# Fitting a Nanobody to a Streptococcal RelE/ParE Toxin

A binder for this site must accommodate charged and oily groups side by side. The target, a type II toxin-antitoxin system RelE/ParE family toxin from Streptococcus sanguinis, presents lysines and arginines among aromatic rings, across helices, strands and a loop. Every structure and outcome described here is computed rather than measured.

Target sequence: MKKFNFIFDYYDKDEFLDFLDSLDGTPAGKLVRKMEFVEEYGIQESLALQWIKKIDDEMYEVRESANGLFLRVLFVKKKGDPTKYIVLWQFIKKSNKIPLKELNKARRRKKRL

Starting nanobody: EVQLVESGGGLVQPGGSLRLSCAASGRTDNVETMGWYRQAPGKGRELVAGINAADGSTGYADSVKGRFTISRDNAKNTLYLQMNSLRPEDTAVYYCAFIEFPLVGGRVVPYEYWGQGTLVTVSS

Numbering is sequential along each chain, and residues belong to the binder unless labelled as the target's. Each variant is compared with the parent sequence, the best design up to that point.

## CDR1, CDR2 and the neighboring CDR3 positions

Introduced into the starting binder, E32D+S57G is a predicted improvement for binding. In CDR1, E32 forms a salt bridge with target K30, whereas the shorter aspartate pairs with target K34 and hydrogen-bonds to target W51. In CDR2, glycine gives up the serine's hydrogen bond and packing with target Q50, but the backbone of T58 now bonds to that residue. Either rearrangement could supply the gain, and both replacements enter the parent sequence.

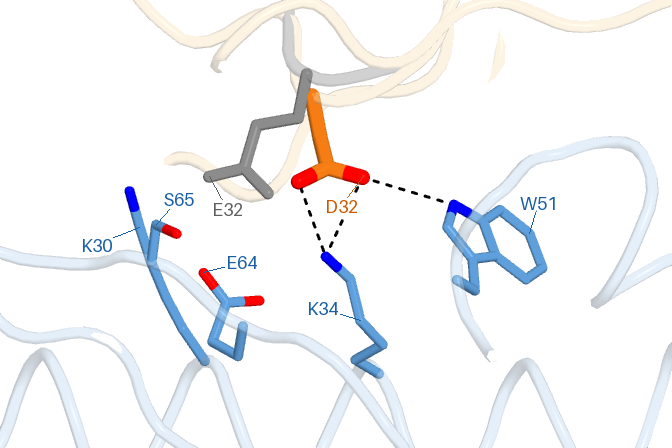
E32D near target K30, K34 and W51, with the old side chain gray, the new one orange and target residues blue. Here and below, any dashes link polar atoms that lie close in one sampled model; some don't hold up in repeat predictions, and the text doesn't count them.

According to the structural model, N52R+A54E+Y111K leaves binding essentially unaffected. N52 only grazes target Q50 and R63; arginine lies against both but brings positive charge near target R63 and R72. E54 adds a hydrogen bond to target S65 where alanine had no steady partner, and CDR3 position 111 stays out of contact. Gains and repulsion may cancel, and the parent sequence stands.

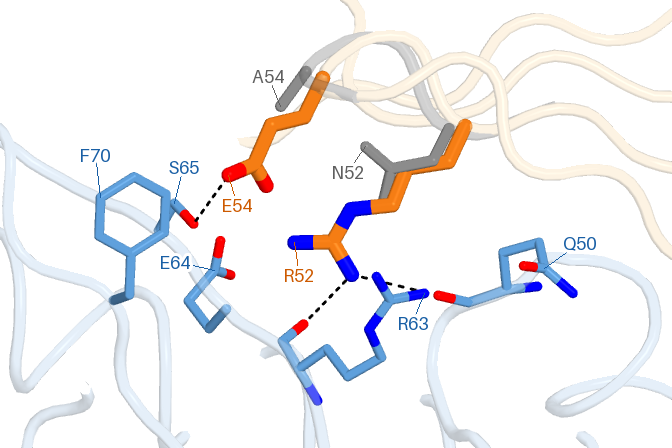
N52R+A54E beside target Q50, R63 and S65.

The G50Q+D55Y form is predicted to grip the target far less tightly, and its position cannot be modelled reliably. Tyrosine cannot reproduce the salt bridge from D55 to target R63, and glutamine adds bulk where G50 skims target A48. Either could be responsible, and neither is kept.

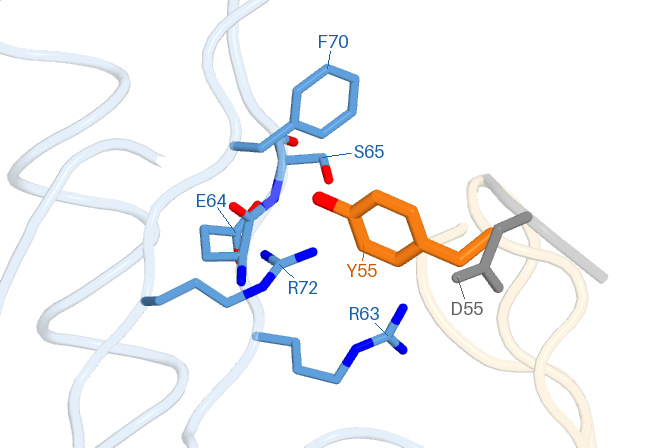
D55Y near target R63 and R72, with the variant laid onto the earlier design's pose.

The combination N52R+A54E+P110L is a computed improvement. R52 and E54 behave much as before, with E54 also touching target F70. In CDR3, P110 rests on target R33 and F37, while leucine reaches target F37, Y41 and W51, an aromatic cluster suited to a branched hydrocarbon. D32 loses its bonds to target K34 and W51. Leucine is the likely source of the gain, although the earlier comparison also included Y111K and does not isolate it. All three replacements are carried forward.

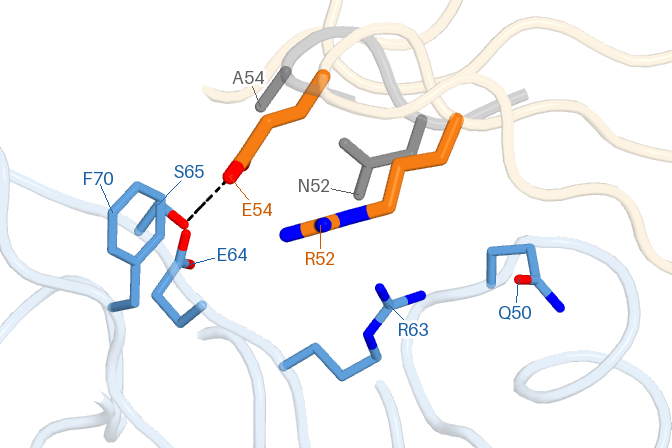
N52R+A54E near target Q50, R63, S65 and F70.

In the model, D32S+G57S+G59E greatly decreases binding, leaving no dependable arrangement of the complex. Serine removes the charge at 32, and side chains replace glycines that lie close to target Q50, with G59 also brushing target L47 and A48. Crowding or a poorly placed carboxylate may be the cause, and the variant is set aside.

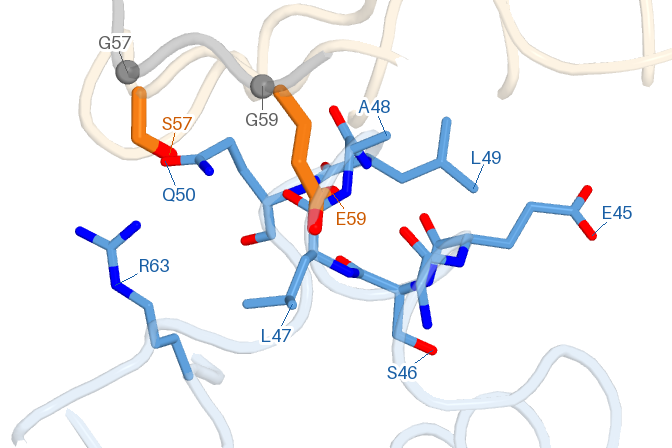
G59E+G57S near target L47, A48 and Q50, with the variant laid onto the earlier design's pose.

The D32S+T58D form is expected to hold the target less tightly. S32 escapes the aspartate's repulsion with target E64 but finds no steady partner, and D58 keeps the threonine's backbone hydrogen bond to target Q50. These contacts do not explain the loss, and the parent sequence is retained.

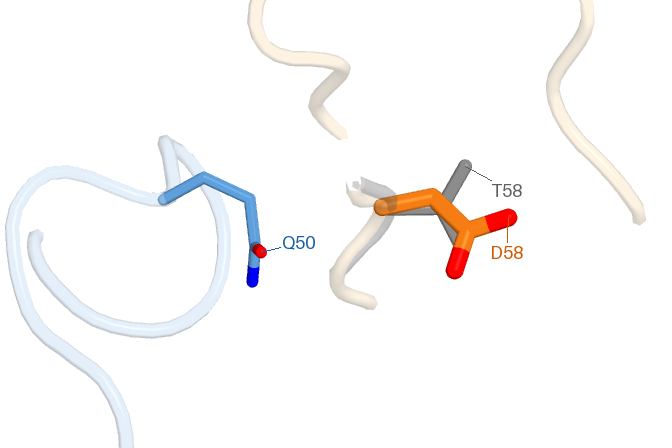
T58D beside target Q50.

## The target's helical face and the stretch around its Q50

Introduced alone, V108F is a predicted improvement. This CDR3 valine contacts target K30 and R33, with a backbone hydrogen bond to the latter. Phenylalanine preserves these interactions and extends along the helix to target T26 and G29. Glycine leaves room for a ring, and lysine and arginine offer long hydrocarbon stems, so broader packing plausibly explains the gain. D32 also recovers its bonds to target K34 and W51. F108 joins the parent sequence.

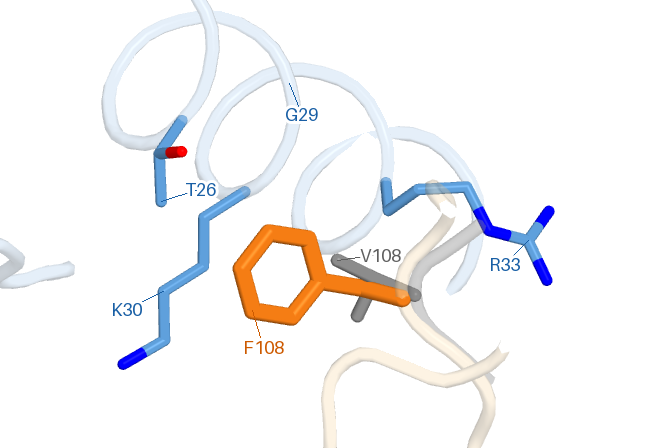
V108F against target T26, G29, K30 and R33.

According to the model, T58P+G59K increases binding. Proline loses the backbone hydrogen bond to target Q50, but lysine, replacing a glycine in only glancing contact, lies along that glutamine and bonds to the backbone of target L47. R52 gains a salt bridge with target E64 and contact with target W51, though it nears the positive target K34. Together these changes appear to outweigh hydrogen bonds lost at T33 and Y37. Both replacements are adopted, with neither isolated as the cause.

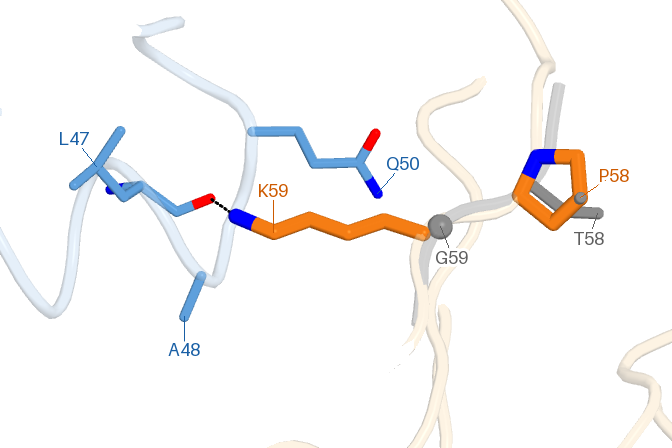
G59K+T58P near target L47, A48 and Q50, with the old binder laid onto the new pose.

The D32L+D55I form has a far weaker predicted grip and no trustworthy placement on the target. Hydrocarbon side chains can replace neither the bonds from D32 to target K34 and W51 nor the salt bridge from D55 to target R63. Losing these polar partners probably explains the result, and both aspartates stay.

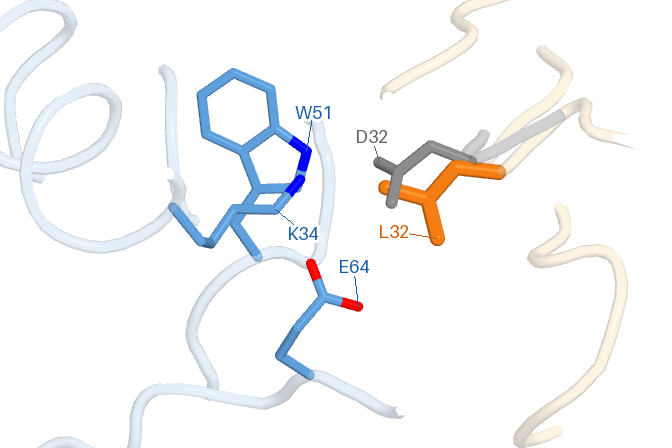
D32L near target K34, W51 and E64, with the variant laid onto the earlier design's pose.

## CDR3, target Y41 and the interplay with CDR2

On its own, E112F is a predicted setback for binding. The CDR3 glutamate hydrogen-bonds to target Y41, whereas phenylalanine merely rests against it. In this setting the polar bond seems worth more than contact between rings, and E112 is retained.

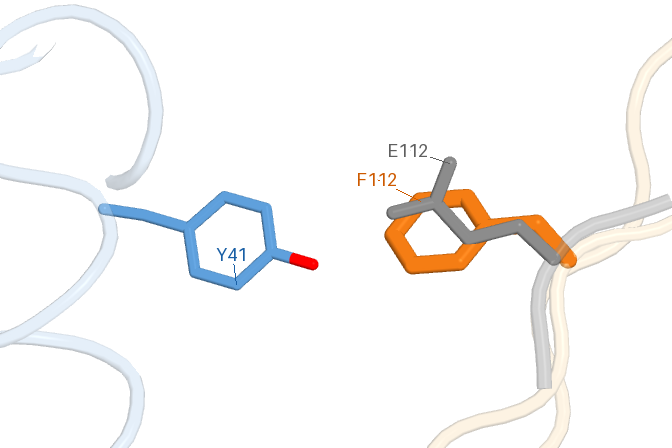
E112F beside target Y41.

The model indicates that K59G+P102T+V109T decreases binding. Glycine surrenders the lysine's bond to target L47 and most of its contact with target Q50. R52 loses target E64 and W51, although T33 regains hydrogen bonds. In CDR3, position 102 stays out of contact and T109 just reaches target R33, which valine did not. The loss cannot be assigned to one replacement, and none is kept.

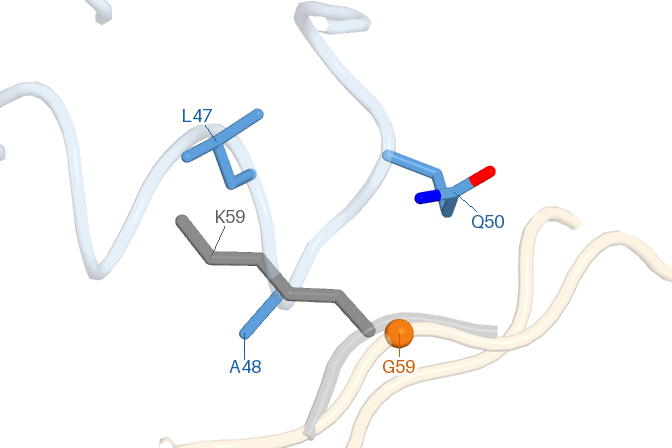
K59G near target L47, A48 and Q50, with the old binder laid onto the new pose.

The R52V+F108P+E112Y form is predicted to bind far less tightly, and its docking is uncertain. Valine cannot form the arginine's salt bridge with target E64, proline lacks both the broad ring and the backbone NH of F108, and tyrosine replaces the carboxylate that bonds to target Y41. The damage may be cumulative, and the parent sequence stands.

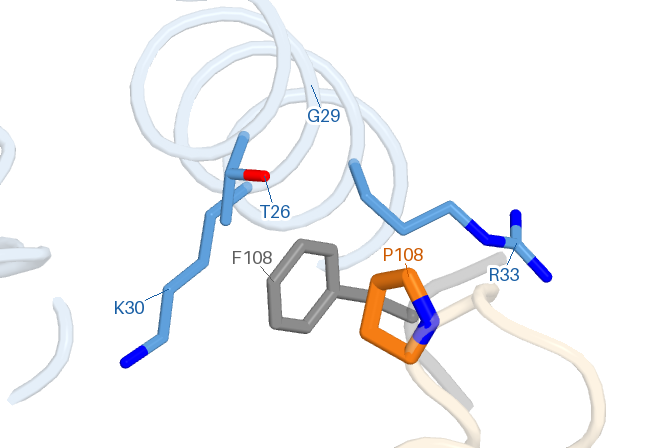
F108P near target T26, G29, K30 and R33, with the variant laid onto the earlier design's pose.

The pair P102T+L103I is a computed setback. Neither position steadily touches the target before or after, yet L110 loses contact with target Y41. An altered CDR3 shape is possible, since proline restricts the backbone, but direct contacts offer no explanation. The variant is dropped.

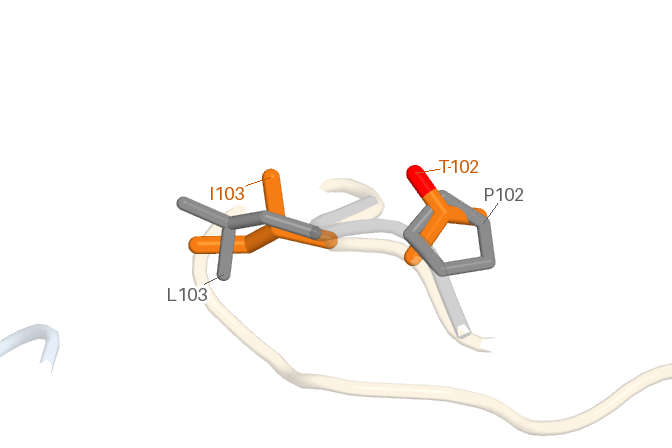
L103I+P102T, with no target residue close enough to be drawn.

According to the model, K59G+G105N+E112F leaves binding about the same. The hydrogen bonds from K59 to target L47 and from E112 to target Y41 disappear, and position 105 remains out of contact. R52 loses its salt bridge, while T33 gains bonds to target L49 and W51, perhaps in compensation. The parent sequence is unchanged.

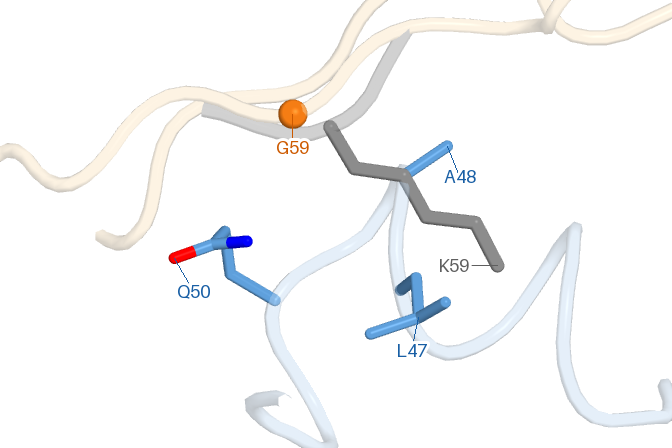
K59G beside target L47, A48 and Q50, with the old binder laid onto the new pose.

The K59G+E112F form is expected to grip about as tightly as the parent sequence, which is retained. The same bonds are lost, but binder L47 now contacts target L49, and G50 forms a backbone hydrogen bond with target A48. Since E112F alone is unfavorable, glycine at 59 may let the interface settle in a way that absorbs the cost.

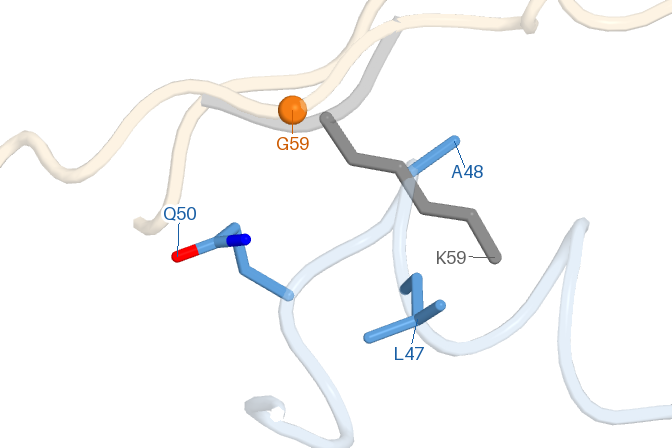
K59G and target L47, A48 and Q50, with the old binder laid onto the new pose.

With K59 in place, G105N+E112F is a predicted setback. Position 105 again has no steady partner, and F112 trades the hydrogen bond to target Y41 for nonpolar contact. The result resembles E112F alone, suggesting that asparagine contributes little. Neither replacement is kept.

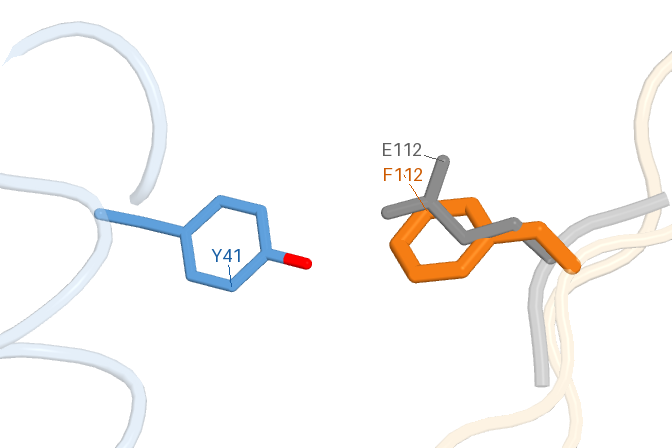
E112F next to target Y41.

In the model, P102T+E112F greatly decreases binding. F112 scarcely reaches target Y41, T102 is out of contact like the proline before it, and I99 loses its contact with target L49. The loss exceeds that of E112F alone, consistent with P102 supporting the loop indirectly. The parent sequence stands.

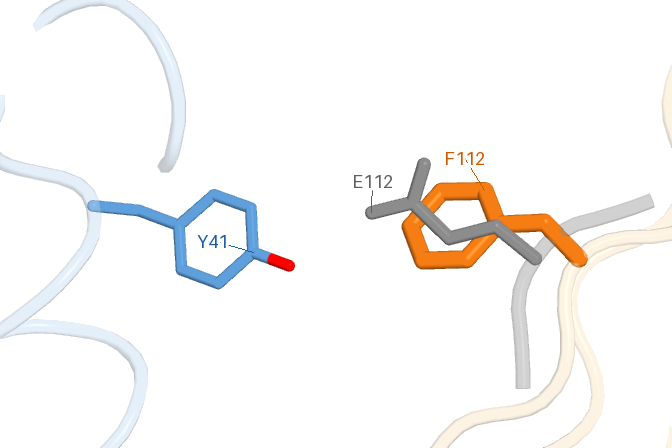
E112F and target Y41.

## The interface as a whole

The best design carries E32D+N52R+A54E+S57G+T58P+G59K+V108F+P110L. Its interface is modelled with confidence, and it is predicted to bind far better than the starting nanobody.

Final sequence: EVQLVESGGGLVQPGGSLRLSCAASGRTDNVDTMGWYRQAPGKGRELVAGIRAEDGGPKYADSVKGRFTISRDNAKNTLYLQMNSLRPEDTAVYYCAFIEFPLVGGRFVLYEYWGQGTLVTVSS

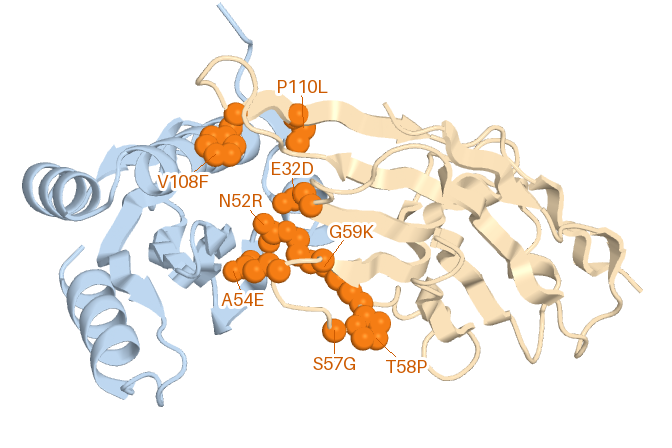
The final complex, with the target pale blue, the binder pale orange and side chains that differ from the start as orange spheres.

The predictions favor hydrophobic CDR3 side chains against the target's helical face: phenylalanine at 108 over target T26, G29, K30 and R33, F101 against target K30, R33, K34 and F37, and leucine at 110 among target F37, Y41 and W51. Around them, the favored design pairs charges, with D32 facing target K34, R52 facing target E64, and E54 and D55 facing target R72 and R63. E112 hydrogen-bonds to target Y41, and K59 to the backbone of target L47, although glycine at 59 with phenylalanine at 112 performs comparably in the model.

The predictions disfavor E112F while K59 is present, as well as every variant that removes the acid at 32 or 55 or replaces P102. The evidence at those last positions comes from combined replacements, but it suggests preserving both the charged partners at the interface and the proline that may shape the loop behind it.